Fitting a Minibinder to a Bacterial PCRF Domain-Containing Protein

A leucine on an exposed helical face marked the middle of the binding site on this bacterial PCRF domain-containing protein. Mostly uncharged side chains lay to one side of it, and a charged patch to the other. Every structure and binding outcome described here was computed rather than measured.

Target sequence: MAAPATVARRIDASLRDLEAEVSFLPQLAAYWPEESETAQVSYMLEWDELMDRLRGLERDYRSGQMTSEQAERYRALLRKLEEALPIIERLGLTRPPVTLQP

Starting binder sequence: SEFIKKMSRYDAEVLLKAVEKLIYYREEQPGDIEKIERYDELAQRVKKVFGVDLSDKDIDLLKELAEELEEYIKENQ

A model of the two together, with the target as the first chain:
Amino acid sequence: MAAPATVARRIDASLRDLEAEVSFLPQLAAYWPEESETAQVSYMLEWDELMDRLRGLERDYRSGQMTSEQAERYRALLRKLEEALPIIERLGLTRPPVTLQP
Amino acid sequence: SEFIKKMSRYDAEVLLKAVEKLIYYREEQPGDIEKIERYDELAQRVKKVFGVDLSDKDIDLLKELAEELEEYIKENQ
């Protein structure tokens, strides 16, 4: 029952958070061997939450809920995720549960 | 549970988040094969890191453990 502006804000927030996190992955990989095992679990949990939000973005994209600008950001995000797959796999993080080449 | 009393507050906070996520996986999307795999992987990692086998606990036991962790964290700051 969210108004269209509220839906758009939700999509923007998810894109922003995912864009920032994917951009951070190379730095995380550099620190990963120095992180405690507890801190690694904490990050895995945060990553899983972001992956759930990514599934939501895929639904928004396929159902036409994104503006043209949001859709372009989403496709760019997917390309960055594909480029980051080696890091994601190396750190044992959940593989993005979406189609990366829509 | 007795093992909680030996945990640092930080470790207890992270374990609580893991338990809450496992409850979520069981309640929100039962039968989703991707969530079953995520549940198993998370439970295995928790066992390795914290020494607690969450995969053999039913939902009520997980909720009880979450309540114990919340109480411990509250009492320790």

The 77-residue starting binder, which served as the first baseline, laid its second and third helices against the target. Binder Ala18, Lys21 and Leu42 surrounded the central leucine, target Leu45. Binder Tyr10, Asp11, Val14 and Phe50 gathered around target Thr38, while charged binder residues met target Asp52 and Arg55.

The first mutant carried Arg38Pro and Phe50His, and its predicted affinity fell far below the baseline. Binder Arg38 had formed a salt bridge with target Asp52, and Phe50 had packed against target Thr38. Proline removes the charge and disrupts helices, while histidine is more polar than phenylalanine. Either could have been responsible, but the mutant could not be placed reliably on the target.

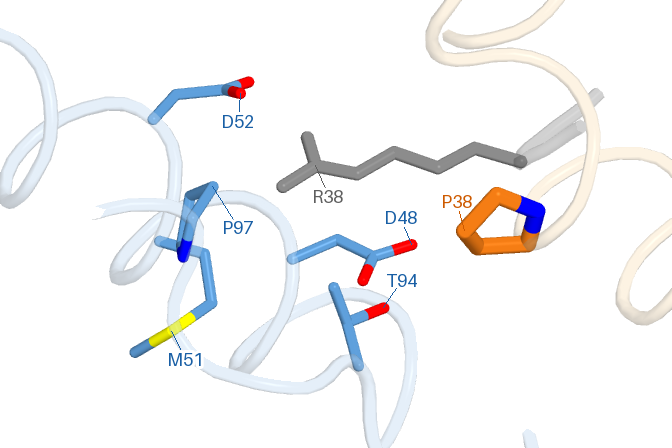
Arg38Pro, laid onto the earlier design's pose near target Asp48, Met51 and Asp52, with the old side chain gray, the new one orange and target residues blue. These views use one predicted model apiece and draw its polar contacts as dashes; a bond that most other predictions lack is treated as absent in the text.

Lys17Asp with Phe50Tyr was predicted to be strongly unfavorable for binding. Binder position 17 only grazed target Leu45 with either side chain. Tyr50 replaced packing against target Thr38 with a hydrogen bond, and binder Arg45 gained a hydrogen bond to the backbone of target Leu91. The new polar contacts may have been a poor exchange for nonpolar packing, although the aspartate could also have contributed.

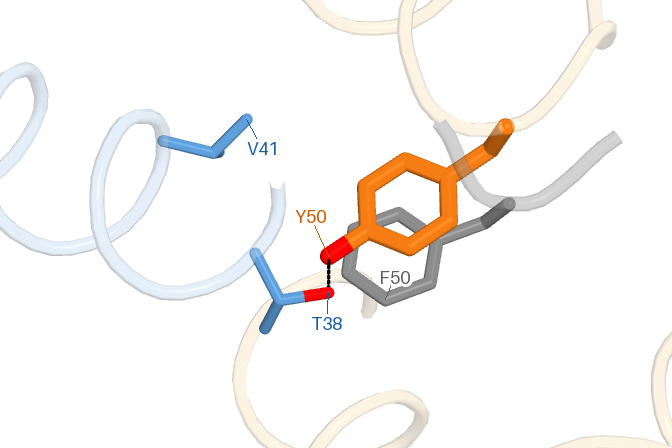
Phe50Tyr beside target Thr38 and Val41.

Lys21Leu and Lys35Ser together gave much weaker predicted binding than the baseline. Both binder lysines had formed salt bridges with target Asp52, and Lys21 had also packed against target Leu45. Leu21 merely brushed target Leu45 and Asp48, and Ser35 made no lasting contact. Withdrawing positive charge from this acidic patch was the likely cost.

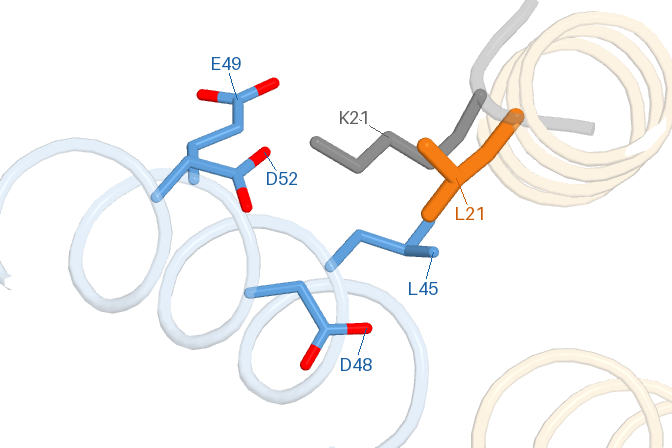
Lys21Leu with target Leu45, Asp48, Glu49 and Asp52.

The affinity predicted for Arg38Lys with Phe50Tyr trailed the baseline by a wide margin. No dependable bound arrangement emerged, so the fate of the old contacts with target Asp52 and Thr38 was unknown. Lysine keeps the charge of arginine but lacks its broad hydrogen-bonding group. Since Tyr50 had already appeared in a poor mutant, however, the lysine could not be singled out.

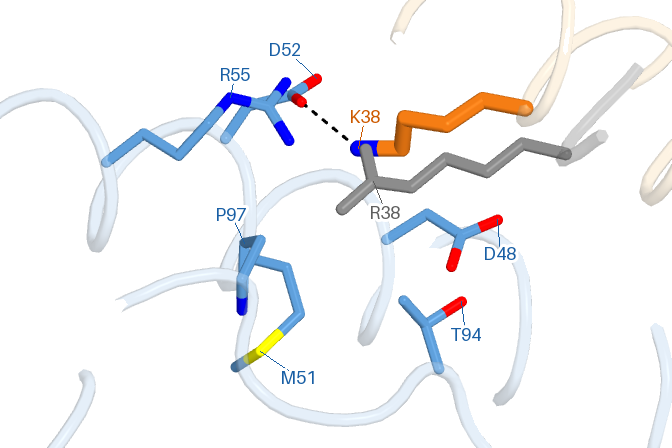
Arg38Lys near target Asp48, Asp52 and Arg55.

Against the baseline, Val14Phe with Phe50Leu was expected to lose heavily on binding. Binder Val14 had nestled among target Thr38, Val41 and Ser42, where an aromatic ring may have been too large. Leucine at position 50 also offered less surface to target Thr38. Both explanations remained tentative because the binding geometry was unresolved.

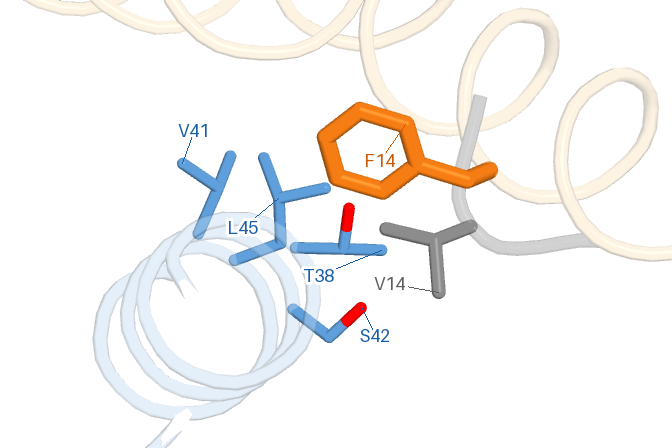
Val14Phe among target Thr38, Val41, Ser42 and Leu45.

The binder was next altered by Arg38Glu and Glu67Lys, and its modelled grip loosened. Glu38 gave up the salt bridge to target Asp52 and rested against target Thr94 instead. Position 67, on the binder's fourth helix, stayed clear of the target. The charge reversal at 38 was thus the likelier cause, even though the old arginine had sat near the like charge of target Arg55.

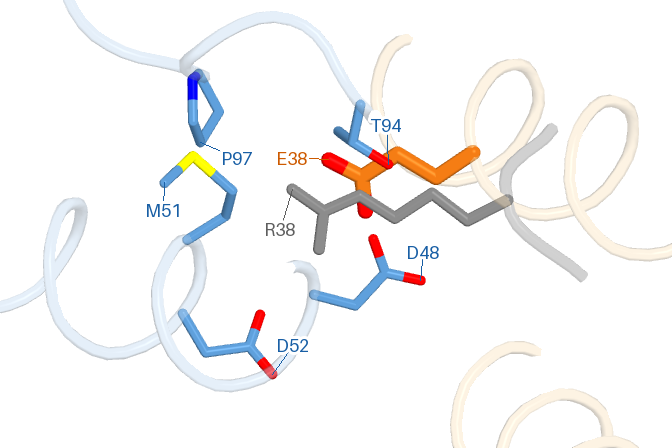
Arg38Glu near target Asp48, Asp52 and Thr94.

With Lys17Phe and Leu42Lys, predicted affinity diminished. Phe17 turned a glancing contact into packing against target Leu45, Glu46 and Glu49. Binder Lys42 left target Leu45 to lie against Met44 and hydrogen-bond to Thr94. Binder Tyr25 gained a hydrogen bond to target Asp52, but Lys21 lost its salt bridge there. The additions apparently did not repay the loss of that bridge and of the leucine pairing.

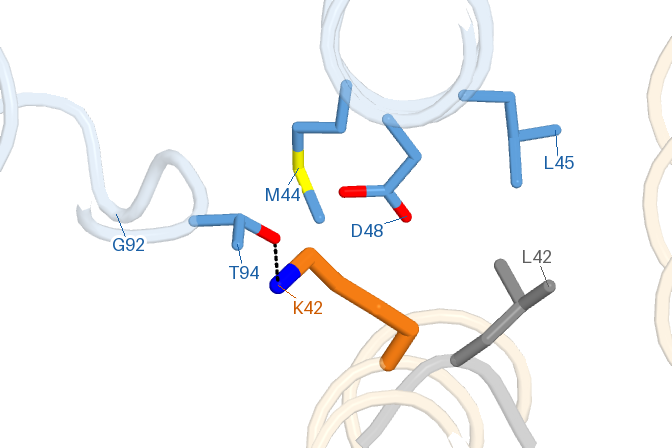
Leu42Lys with target Met44, Leu45 and Thr94.

Ala18Val with Phe50Met was predicted to be roughly neutral for binding. Val18 packed against target Leu45 as alanine had, while Met50 scarcely reached target Thr38. Binder Tyr10 and Lys17 gained packing against target Ala39 and Leu45, respectively, and Arg38 bonded to the backbone of target Gly92. Binder Lys21 lost its hold on target Leu45 and Asp52, as did Glu34 on target Arg55. Gains and losses seemed to cancel, and neither substitution was kept.

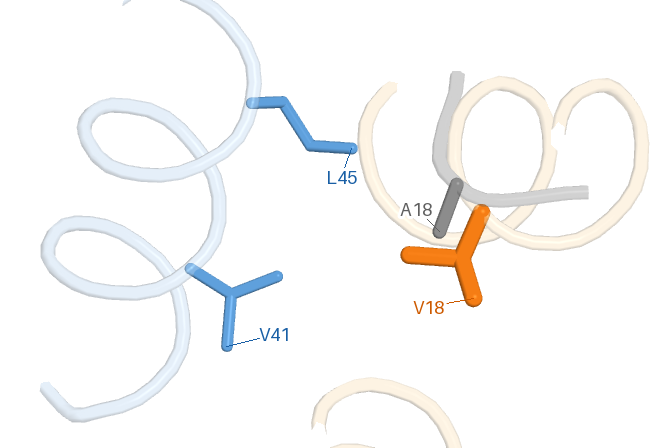
Ala18Val beside target Val41 and Leu45.

The mutant bearing Asp32Glu, Leu42Phe and Arg45Lys came out about equivalent to the baseline in predicted binding. Binder position 32 lost its salt bridge to target Arg55, but Phe42 spread across target Val41, Met44 and Leu45. Binder Lys45 kept the arginine's packing against target Val41 and Met44 and added a hydrogen bond to Gln40, while binder Lys21 gained a salt bridge to target Asp48. Position 42 appeared to have room for a larger nonpolar group, but the baseline was unchanged.

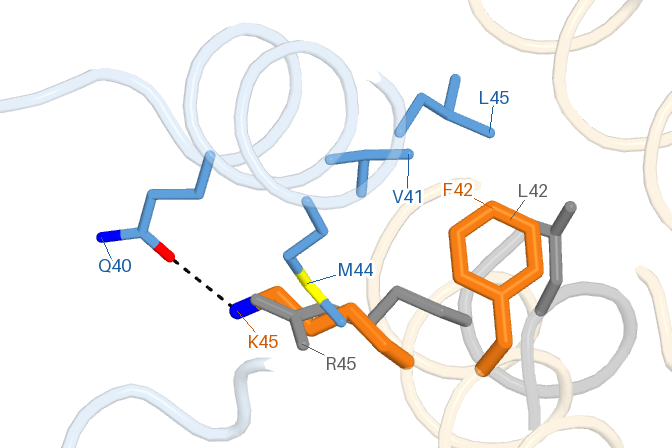
Arg45Lys and Leu42Phe with target Gln40, Val41, Met44 and Leu45.

The affinity predicted for Glu41Lys with Arg45Ala exceeded that of the baseline. Binder Glu41 had made no stable contact, whereas Lys41 packed against target Met44 and hydrogen-bonded to the backbone of Gly92 in a target loop. One helical turn away, binder Ala45 still touched target Met44 but no longer Val41. Lysine suits such a spot, with a hydrocarbon stem for packing and an amino tip for a carbonyl, and the alanine may have made room for it. The pair was carried forward as the new baseline.

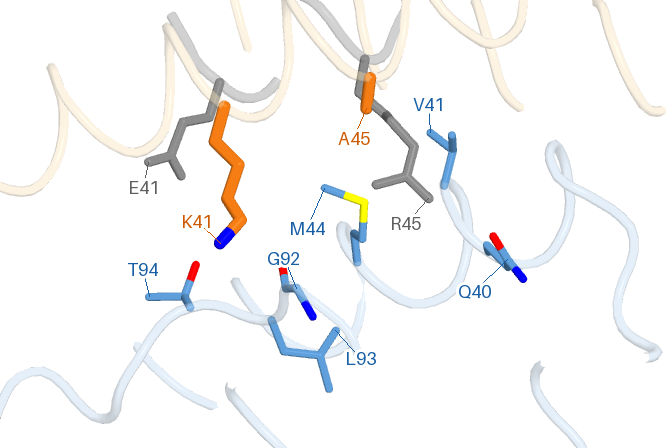
Arg45Ala and Glu41Lys near target Val41, Met44 and Gly92.

Against this baseline, Tyr24Glu with Arg26Lys was expected to win on binding. Neither original side chain had a persistent contact with the target, and Lys26 made none. Glu24 approached target Glu49 and Asp52, which would ordinarily be repulsive. The contacts did not explain the gain. Both substitutions joined the baseline.

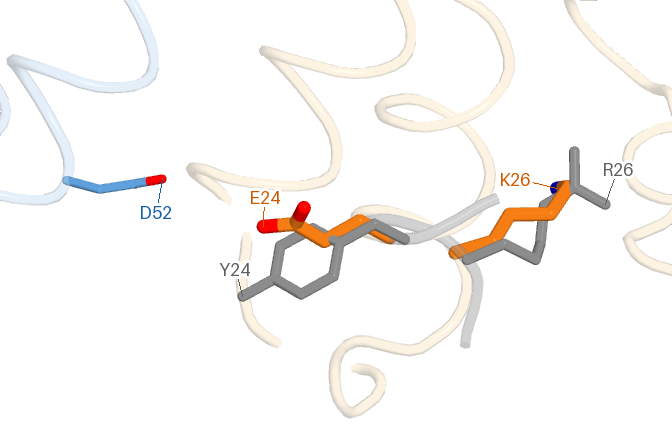
Tyr24Glu and Arg26Lys, with target Asp52.

The binder was then altered by Val14Ala and Lys21Arg, which greatly loosened its modelled grip. In the baseline, Lys21 now formed its salt bridge with target Glu49. Arg21 kept that bridge and the packing against target Leu45, adding a hydrogen bond to that leucine's backbone. Ala14, however, lost target Val41 and only skimmed Thr38 and Ser42. Binder Asp11 and Ala18 also lost their packing against target Thr38 and Leu45, respectively. An underfilled position 14 was a plausible cause, though the arginine could not be excluded.

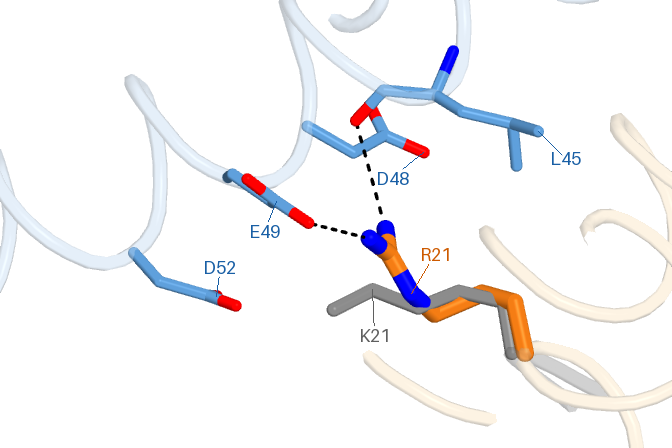
Lys21Arg with target Leu45, Asp48, Glu49 and Asp52.

With Lys17Glu, Gln29Met and Ile33Pro, predicted affinity improved over the baseline. Glu17 lightly touched target Ser42 as well as Leu45, which the lysine had grazed. Binder positions 29 and 33 remained off the interface, and binder Arg38 drew near the like charge of target Arg55. These contacts offered no clear explanation, although proline at the start of the third helix might have steadied the binder's shape. All three substitutions entered the baseline.

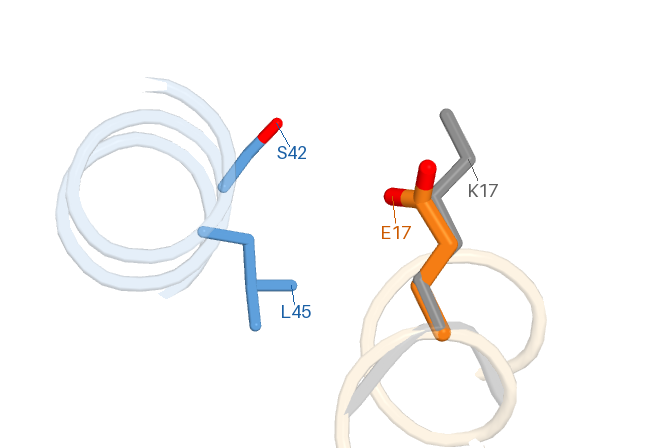
Lys17Glu beside target Ser42 and Leu45.

The combination of Tyr10Phe, Glu17Gln and Arg38Tyr was predicted to be highly unfavorable for binding. Phe10 extended its packing from target Thr38 to Ala39, and Gln17 remained peripheral. Binder Arg38 had held both target Asp52 and the backbone of Asp48. Tyr38 instead packed against target Met44 and Asp48 and bonded to the Met44 backbone. Binder Lys35 gained a salt bridge to target Asp48, but binder Tyr25, Glu34 and Lys41 lost contacts with target Asp48, Pro97 and Met44, respectively. Replacing the arginine probably unsettled this network.

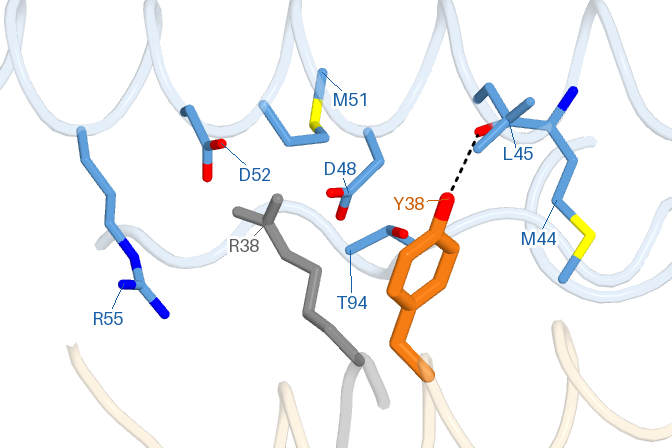
Arg38Tyr near target Met44, Asp48 and Asp52.

Ala18Val and Lys41Ala together gave weaker predicted binding than the baseline. Val18 preserved the packing against target Leu45. Binder Lys41 had by now lain against target Met44, Leu93 and Thr94, but alanine hardly reached even Met44, and binder Phe50 lost target Val41. Because Val18 had earlier appeared in a neutral mutant, shortening the lysine was the likelier cause.

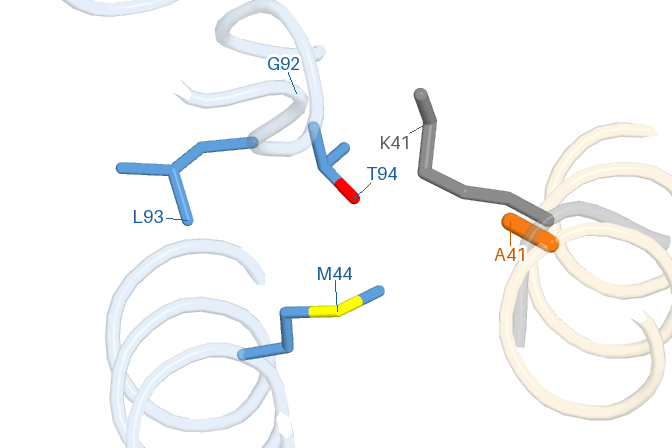
Lys41Ala with target Met44, Gly92, Leu93 and Thr94.

The affinity predicted for Lys21Arg, Arg38Leu and Phe50Tyr trailed the baseline badly. Arg21 stayed on target Leu45 but moved its salt bridging from Glu49 to Asp48 and Asp52. Binder Leu38 packed against target Asp48 and Thr94, without the arginine's polar bonds. Tyr50 traded packing against target Thr38 and Val41 for a hydrogen bond to Thr38, and binder Tyr25 lost its bond to target Asp48. Arg21 apparently could not compensate, and the blame could not be divided.

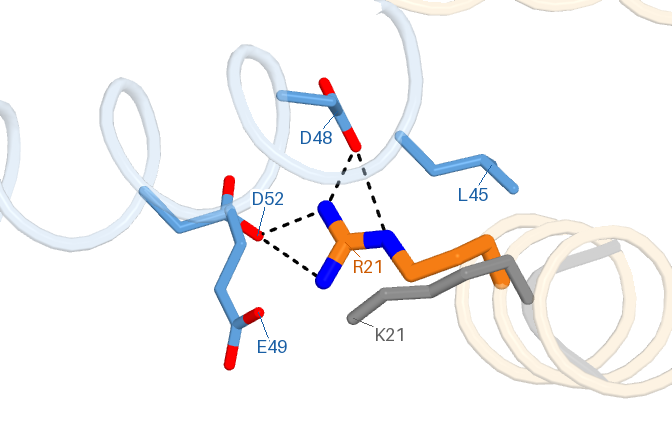
Lys21Arg near target Leu45, Asp48, Glu49 and Asp52.

The best design overall therefore carried Lys17Glu, Tyr24Glu, Arg26Lys, Gln29Met, Ile33Pro, Glu41Lys and Arg45Ala. It was predicted to bind far better than the starting design, with a confidently modelled interface.

Final binder sequence: SEFIKKMSRYDAEVLLEAVEKLIEYKEEMPGDPEKIERYDKLAQAVKKVFGVDLSDKDIDLLKELAEELEEYIKENQ

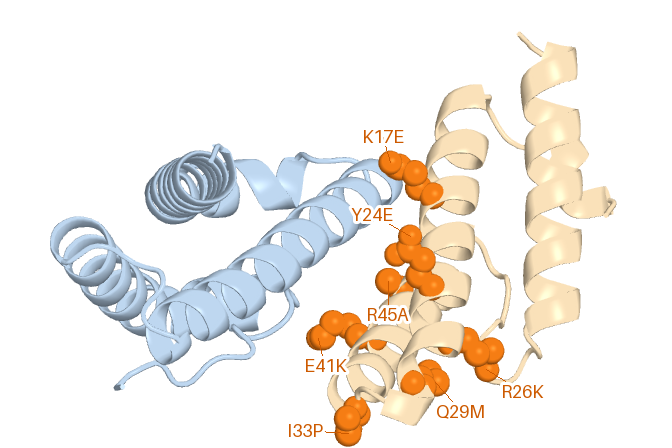
The final complex, with the target pale blue, the binder pale orange and the side chains that differ from the start as orange spheres.

Although substitutions were always tested in groups, the predictions favored a consistent arrangement. Around target Thr38 and Val41, they favored a mid-sized nonpolar side chain at binder position 14 and phenylalanine at 50, supported by binder Tyr10, Asp11 and Val49. Target Leu45 was best covered by a small residue at 18 and a hydrophobic one at 42. Target Met44 and the nearby loop suited a long lysine at 41 paired with alanine at 45.

At the charged end, the predictions favored binder Lys21, Lys35 and Arg38 facing target Glu49 and Asp52, Tyr25 bonding to target Asp48, and acidic residues at 32 and 34 facing target Arg55. They argued against replacing binder Arg38, removing the interface lysines, making position 14 much larger or smaller, or placing polar groups at 50 or a charge at 42. Added contacts were no assurance of better predicted binding when they came at the expense of this arrangement.